# Shaping a nanobody against a DjlA domain

How do you grip a helical surface where leucines and alanines lie among charged and amide side chains? A binder must cover the greasy patches without stranding polar groups. The target here is the co-chaperone DjlA N-terminal domain-containing protein from a Myxococcales bacterium. All structures and binding effects below are a model's predictions, not measurements.

Target: MSYSNPLDNLRSVRENEHFVKSNSDALEAMRLRKKAREMGEATGVTDEDLINHLVELGIDVETVRILHLVPMIQVAWANGHIDQEERALIELAAQGRGVNERPKARALLTEMLSRPPTADLCNTALDFCRLVLTAEGDDGSGIENLQELALRVAEAHGGFFGIGAVTDSERRALEQISERLHRK

Starting nanobody: EVQLVESGGGLVQPGGSLRLSCAASGRTSSILAVGWFRQAPGKGRELVASIAWDGDNTYYPDSVEGRFTISRDNAKRMVYLQMNSLRAEDTAVYYCAALASINSGGFRLYWGQGTQVTVSS

Structure prediction before any mutation:
């Protein structure tokens, strides 16, 4: 009984490989749905499409706190690189947001300071900030403060205190951020 | 509103140590984090250490190579930077900065006036 039909063995292997691949896709979908539920519960955001998109972009409950830093990071990248003063401001804000306590959040921030985040991630982060900062009766002051931090990054550019030195690229980034944060 | 005053700078030989102090006053209960920055001649400001106001979490960039320690005493409203094994490259004006919360989740940044550290043989 040491030998069986080779044709049956080959057919069985092909069927098993297909079955394993289908189950792997299903397991991944369940994992993403679980992450979306955890994010919705942790943040209080009920916009399921936004939460699902954040999860698709790799954001979870540990890394979601970085999204408030995105306006600063967008402005810092507006001239194609992040200079030392811009980086320093973002690092201090990250400390205040508890990023350094969370290894996944720290790693994500390091990546965002090494390469510009995609426009999709930036816009999704701004939409998230808009919803969180206008929820629970907020009068819009959270949005104004977020814009003020982004402006301070633009002003820090170039090492000469930054006052009056905001470039056209930084100004355009600030305008795009403002427009997105005020969408209805 | 938060005011910050640095002290403890001076002239030190390579390999020496200095301890910088940052005295915070005003609405210090709003402080979320404090950082020490330095600005060398001809360069931008660089964060060299930060600490969460209400915890023990600290951050140091690789450039200080474990030679600096930030600490705080919230009862005295003080933040300290202990700098050891100092090198000529550490010569800079050192500033403390505070990130403070304001209404509804916004933040404001406050700076001290700076204190000069010179490492020279």
């Amino acid at each position: 009984m040491s030998y069986s039909n080779p044709l049956d063995n080959l057919r069985s292997v092909r069927e098993n490989e297909h079955f394993v691949k289908s189950n792997s896709d299903a397991l991944e979908a369940m994992r993403l749905r679980k992450k979306a539920r955890e994010m919705g519960e942790a943040t209080g955001v009920t916009d399921e499409d936004l939460i699902n998109h954040l999860v698709e972009l790799g954001i979870d409950v540990e890394t979601v706190r970085i999204l408030h830093l995105v306006p600063m990071i967008q402005v810092a990248w507006a001239n194609g690189h992040i200079d030392q003063e811009e980086r320093a401001l973002i690092e201090l804000a990250a400390q205040g947001r508890g990023v350094n306590e969370r290894p996944k959040a720290r790693a994500l921030l390091t990546e965002m300071l090494s390469r510009p985040p995609t426009a999709d991630l930036c816009n999704t982060a701004l939409d998230f900030c808009r919803l969180v900062l206008t929820a629970e009766g907020d009068d819009g002051s959270g949005i104004e403060n977020l814009q003020e931090l982004a402006l301070r990054v633009a002003e820090a550019h170039g090492g000469f205190f930054g006052i009056g030195a905001v470039t056209d690229s930084e100004r355009r980034a600030l305008e795009q951020i403002s427009e997105r944060l005020h969408r209805k | 509103e938060v005011q910050l005053v640095e002290s403890g700078g001076g002239l030190v030989q390579p390999g020496g140590s200095l301890r910088l102090s940052c005295a915070a006053s005003g609405r210090t209960s709003s402080i979320l984090a404090v950082g020490w920055f330095r600005q060398a001649p001809g360069k931008g400001r660089e964060l060299v250490a930060s600490i969460a106001w209400d915890g023990d979490n600290t951050y140091y960039p690789d450039s200080v190579e474990g030679r600096f320690t930030i600490s705080r005493d919230n009862a005295k409203r003080m933040v300290y930077l202990q700098m050891n094994s100092l090198r000529a490259e550490d010569t800079a004006v050192y500033y403390c900065a505070a990130l403070a919360s304001i209404n509804s989740g916004g933040f404001r940044l406050y700076w001290g006036q700076g204190t000069q550290v010179t490492v020279s043989s």

Numbering runs sequentially along each chain, not by an antibody scheme. Mutations are always in the binder, and each design is compared with the working design, the best so far.

## Design 1: Ser50Gln and Tyr59Asn

In CDR2, Ser50 hydrogen-bonds to target Gln95, and Tyr59 rests against target Glu91 and Asn100. Can two amides replace them?

Result: The pair is strongly disfavored by the calculation, with no reliable pose. Glutamine may crowd Gln95, but neither mutation is tested alone.

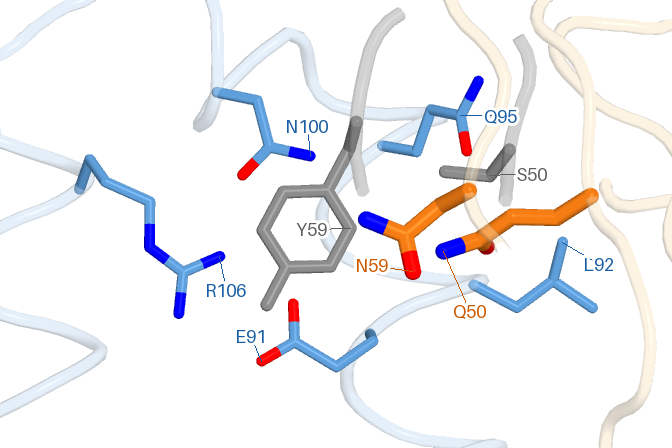
Ser50Gln and Tyr59Asn near target Glu91, Gln95 and Asn100, with old side chains gray, new ones orange and target residues blue. These views use one predicted model apiece and draw its polar contacts as dashes; the description keeps to bonds found in a majority of the models.

## Design 2: Arg108Pro

Arg108 in CDR3 forms a salt bridge with target Glu148. What happens with proline instead?

Result: Predicted binding is about unchanged, so the starting design stays. Proline leans on target Asn145, and the bridge appears dispensable.

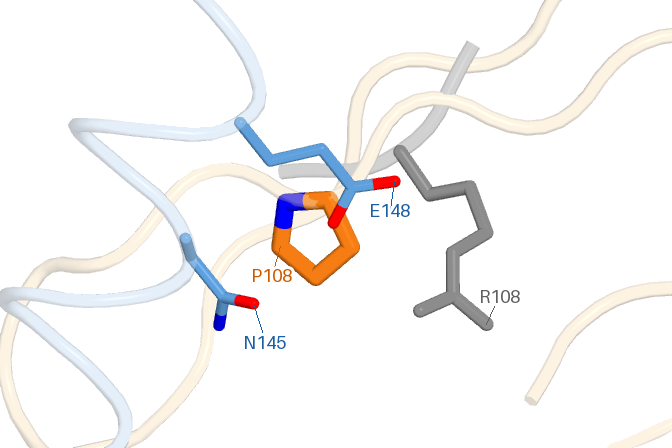
Arg108Pro with target Asn145 and Glu148.

## Design 3: Ala52Asn and Tyr59Asp

Ala52 in CDR2 only grazes target Gln95, while Tyr59 meets target Glu91 and Asn100. Do an amide and an acid suit these spots?

Result: The pair outperforms in silico and becomes the working design. Asn52 hydrogen-bonds to target Glu101, and binder Ser50 adds a backbone hydrogen bond with Gln95. These may outweigh placing Asp59 near the like charge of Glu91.

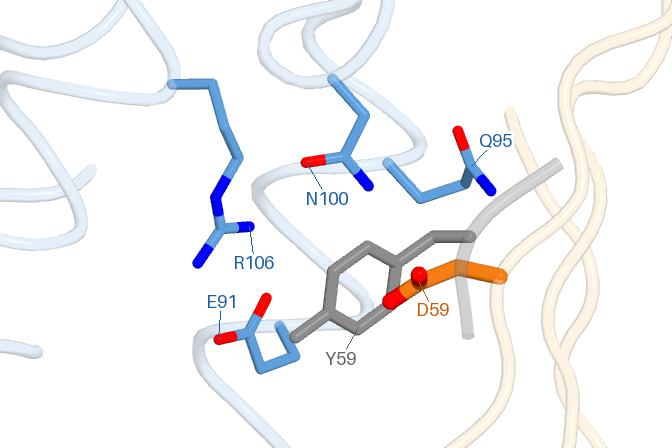
Tyr59Asp among target Glu91, Gln95, Asn100 and Arg106.

## Design 4: Asn57Asp

Asn57 in CDR2 hydrogen-bonds to target Gln95 and touches target Glu101. Can its acidic counterpart do the job?

Result: The mutation is predicted to weaken binding greatly. Aspartate keeps the backbone bond to Gln95 but loses the side-chain one, and it probably repels Glu101.

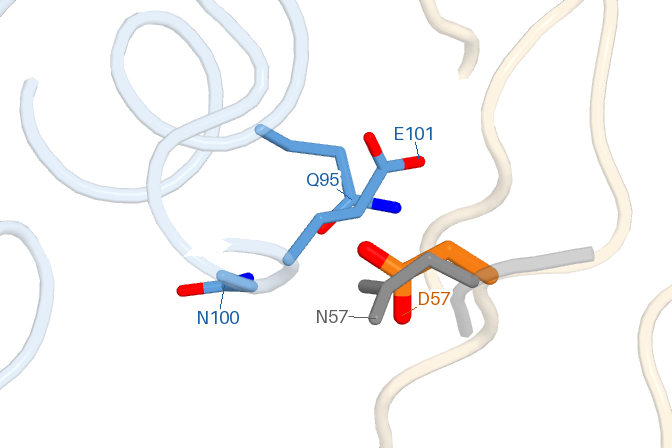
Asn57Asp with target Gln95, Asn100 and Glu101.

## Design 5: Ala33Leu

Ala33 in CDR1 sits against target Gln95. What does a larger hydrophobic group do here?

Result: The predicted effect is strongly negative, and no dependable pose emerges. Leucine likely lacks room against the helix.

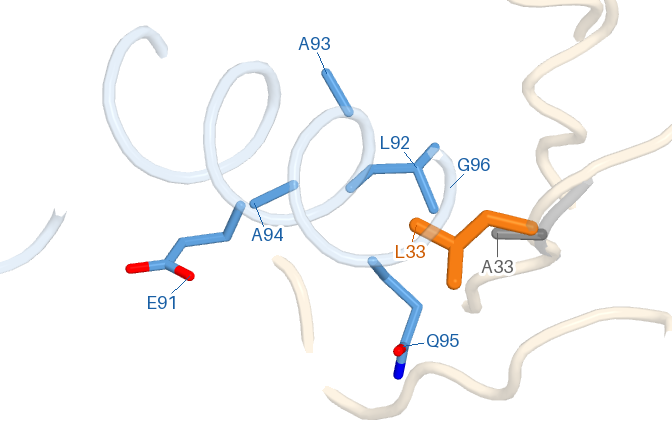
Ala33Leu overlaid on the earlier pose, beside target residues Glu91 through Gly96.

## Design 6: Leu99Arg and Ser104Ala

In CDR3, Leu99 contacts target Ala93 and Gly96, and Ser104 brushes target Val132 and Leu133. How do arginine and alanine fare?

Result: This design underperforms badly in silico, and its placement is uncertain. Burying a charge against a nonpolar patch is a plausible cause, though Ala104 may contribute.

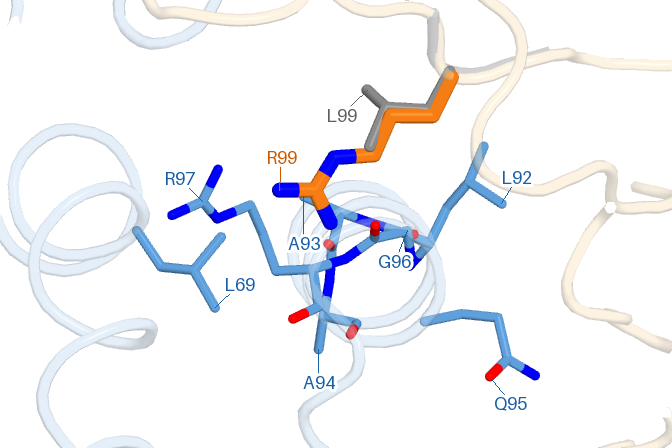
Leu99Arg overlaid on the earlier pose, near target Leu92, Ala93, Gly96 and Arg97.

## Design 7: Ile51Leu

Ile51 in CDR2 has only glancing contact with target Gln95. Does its branching matter?

Result: The calculation is indifferent, and isoleucine stays. Leucine is equally peripheral, although binder Asn52 gains contacts with Gln95.

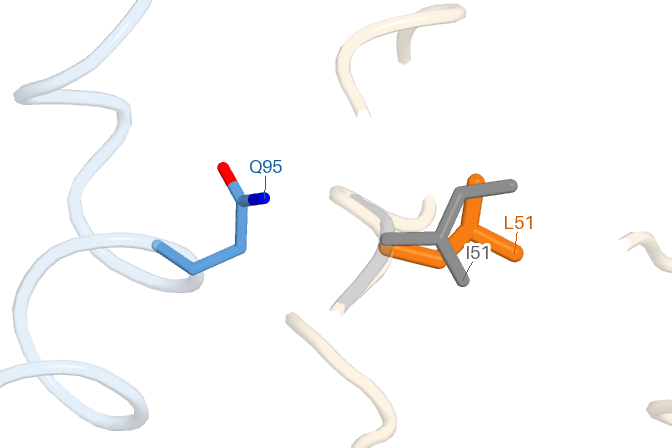
Ile51Leu with target Gln95.

## Design 8: Arg108Gly and Leu109Ile

Arg108 bonds to target Asn145 and Glu148, while its CDR3 neighbor Leu109 skims target Leu89, Leu92 and Leu149. What follows from changing both?

Result: The predicted effect is neutral, and neither is kept. Both new residues make only faint contact, again suggesting that the salt bridge adds little.

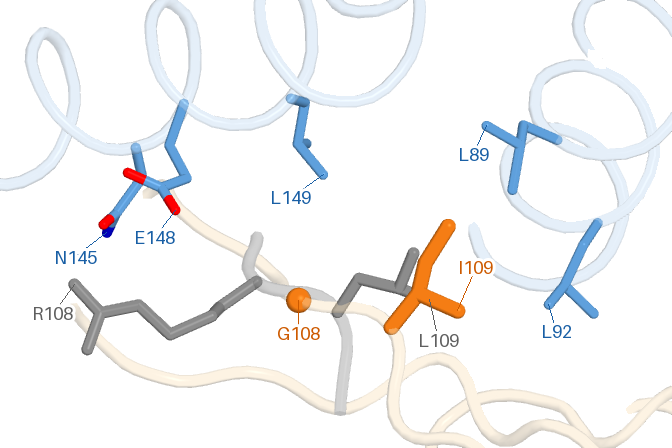
Arg108Gly and Leu109Ile near target Leu89, Leu92, Asn145, Glu148 and Leu149.

## Design 9: Phe107Tyr and Leu109Asn

Phe107 in CDR3 lies against target His68, Arg97 and Leu149, and Leu109 remains at the margin. What do polar groups change?

Result: The design performs about equally in silico and is set aside. Tyr107 hydrogen-bonds to Arg97 but loses contact with His68, perhaps an even trade. Asn109 hardly engages the target.

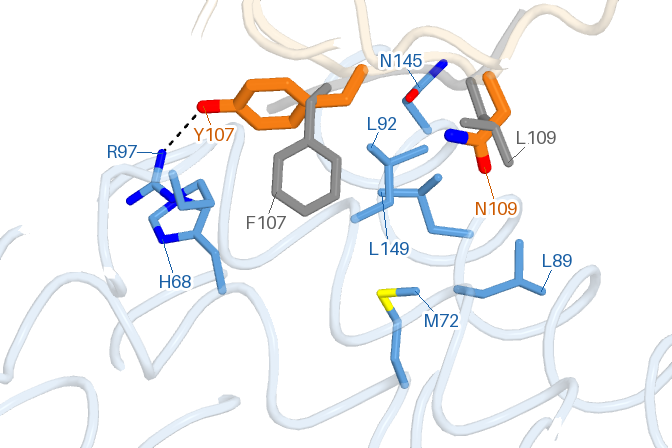
Phe107Tyr and Leu109Asn near target His68, Leu89, Leu92, Arg97 and Leu149.

## Design 10: Ser50Tyr and Asn57Lys

Ser50 and Asn57 both hydrogen-bond to target Gln95, and Asn57 adjoins target Glu101. How do a ring and a positive charge compare?

Result: Together they are predicted to diminish binding sharply, leaving no trustworthy pose. Longer side chains probably disrupt the bonds around Gln95.

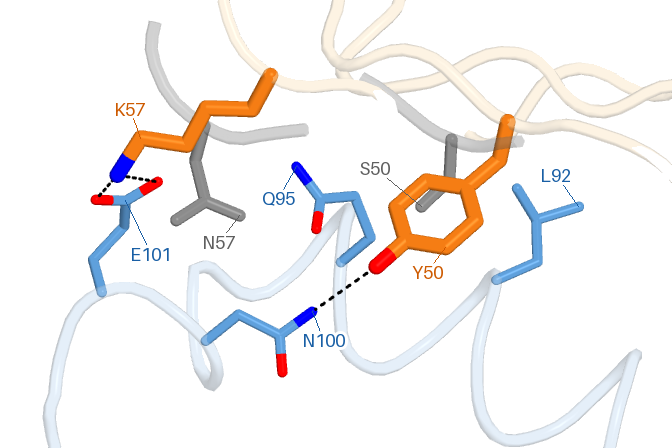
Ser50Tyr and Asn57Lys with target Leu92, Gln95, Asn100 and Glu101.

## Design 11: Asp59Ala and Phe107Tyr

Asp59 sits near negative target Glu91, and Phe107 meets target His68, Arg97 and Leu149. What comes of removing the charge and adding a hydroxyl?

Result: Predicted binding holds level, and the working design stands. Ala59 makes little contact, Tyr107 bonds to Arg97, and binder Arg108 loses its salt bridge. The acid at 59 seems neither essential nor very costly.

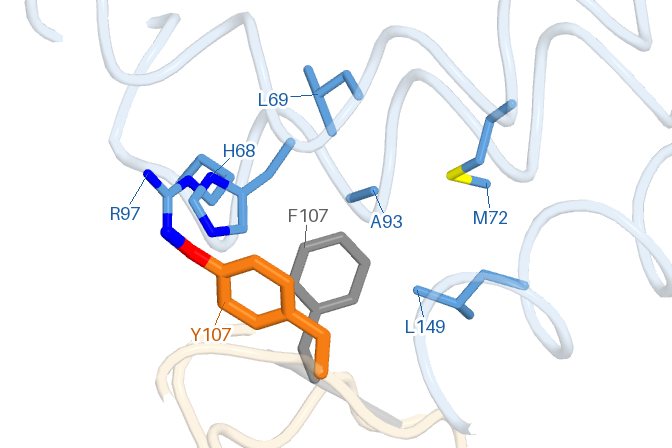
Phe107Tyr among target His68, Leu69, Met72, Ala93, Arg97 and Leu149.

## Design 12: Gly105Leu

Gly105 in CDR3 scarcely reaches target His68, Arg97 and Leu133. What happens when it gains a side chain?

Result: The mutation is predicted to boost binding and joins the working design. Leucine nestles against target His68, Cys129, Val132 and Leu133, while binder residues 104 to 106 form backbone hydrogen bonds with Arg97. Covering this largely hydrophobic patch likely explains the gain.

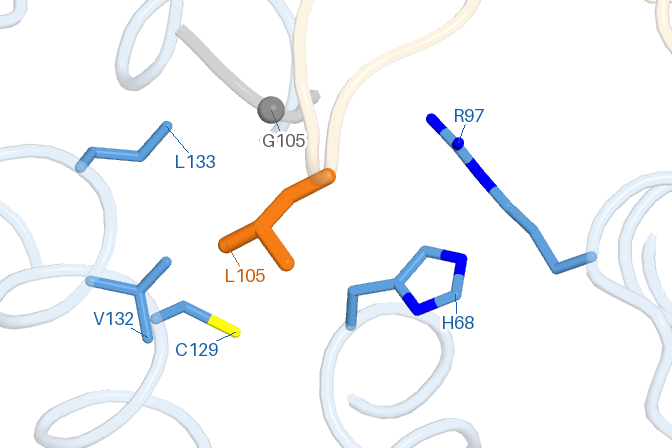
Gly105Leu with target His68, Arg97, Cys129, Val132 and Leu133.

## Design 13: Ser104Asp and Phe107Leu

Ser104 now hydrogen-bonds to target Arg97 and Glu136, and Phe107 contacts target His68, Leu69, Met72, Ala93 and Leu149. Can aspartate and leucine stand in?

Result: The calculation heavily disfavors them. Asp104 faces the like charge of Glu136, Leu107 touches only Arg97 and Leu149, and the loop's backbone bonds to Arg97 vanish. Either mutation could be responsible.

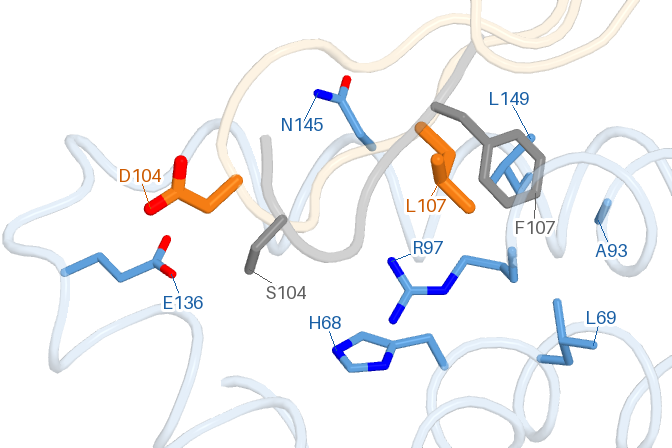
Ser104Asp and Phe107Leu near target His68, Leu69, Arg97, Glu136 and Leu149.

## Design 14: Asn57Ser and Leu109Thr

Asn57 bonds to target Gln95, and Leu109 lightly touches target Leu89 and Leu92. How do small hydroxyl side chains behave?

Result: Little changes in silico, and neither is adopted. Thr109 stays peripheral. Ser57 preserves both bonds to Gln95, suggesting that a compact, neutral hydrogen-bonding residue suffices.

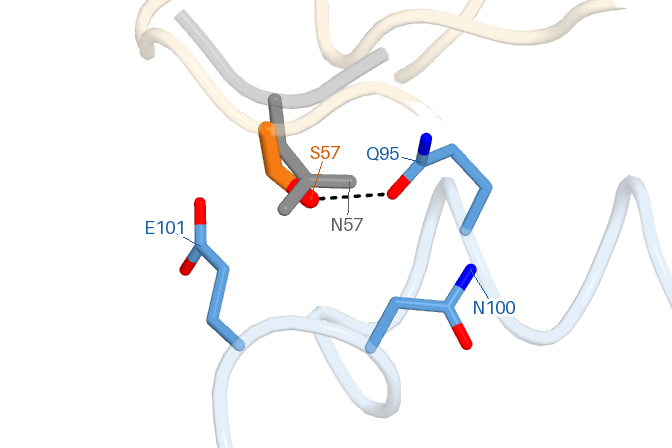
Asn57Ser with target Gln95, Asn100 and Glu101.

## Design 15: Leu99Phe and Leu109Ile

Leu99 rests on target Leu92 and Ala93, with Leu109 at the edge of target Leu89 and Leu92. What does reshaping these hydrophobic residues do?

Result: The pair is predicted to strengthen binding and is carried forward. Phe99 spans target Leu92, Ala93, Gly96 and Arg97, Ile109 reaches target Leu149, and binder Trp111 meets Leu89. Broader packing probably helps, though the credit cannot be divided.

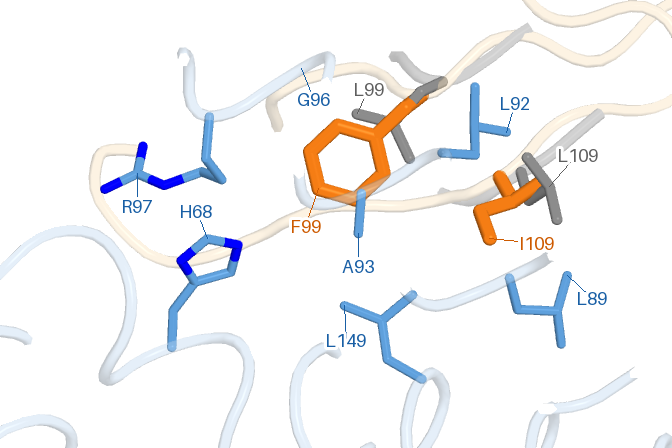
Leu99Phe and Leu109Ile near target Leu89, Leu92, Ala93, Gly96, Arg97 and Leu149.

## Design 16: Ser50Tyr and Gly106Asn

Ser50 hydrogen-bonds to target Gln95, while Gly106 in CDR3 just skirts target Asn145. What do larger polar residues bring?

Result: The predicted effect is large and negative. Asn106 bonds to target Ser141 and Asn145, but Tyr50 merely touches Gln95, and binder Asn57 loses its side-chain bond there. Disturbing that network is the likelier cause.

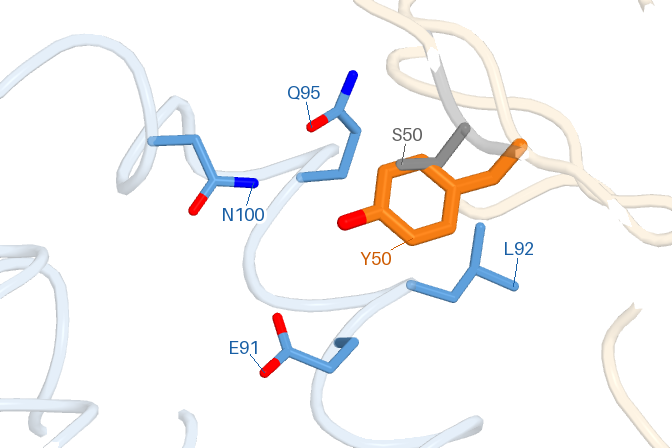
Ser50Tyr with target Glu91, Leu92, Gln95 and Asn100.

## What this target wants

Design 15 is the overall best, carrying Ala52Asn, Tyr59Asp, Leu99Phe, Gly105Leu and Leu109Ile. It far outperforms the start in silico, with a confidently modelled interface.

Final nanobody: EVQLVESGGGLVQPGGSLRLSCAASGRTSSILAVGWFRQAPGKGRELVASINWDGDNTDYPDSVEGRFTISRDNAKRMVYLQMNSLRAEDTAVYYCAAFASINSLGFRIYWGQGTQVTVSS

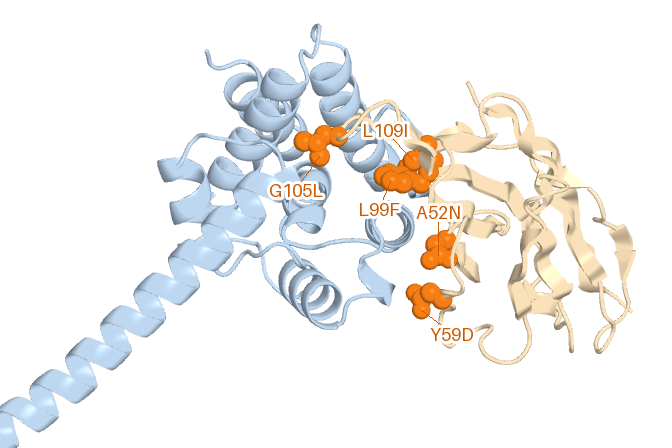
The final complex, with the target pale blue, the binder pale orange and side chains that differ from the start as orange spheres.

Around target Gln95 and Glu101, the predictions favor compact, uncharged binder residues: alanine at 33, serine at 50, asparagine or serine at 57, and probably asparagine at 52.

On the nonpolar surface, they favor hydrophobic coverage. Binder Phe37 and Leu47 meet the helix around target Ala88, Phe99 spans target Leu92 to Arg97, and Leu105 reaches target Leu133. An aromatic ring suits binder position 107, while 51, 59, 108 and 109 appear tolerant.

The calculations argue against bulk at binder position 33 and an acid at 57. With less certainty, since these mutations come in pairs, they also discourage larger residues at 50, a positive charge at 99 and an acid at 104.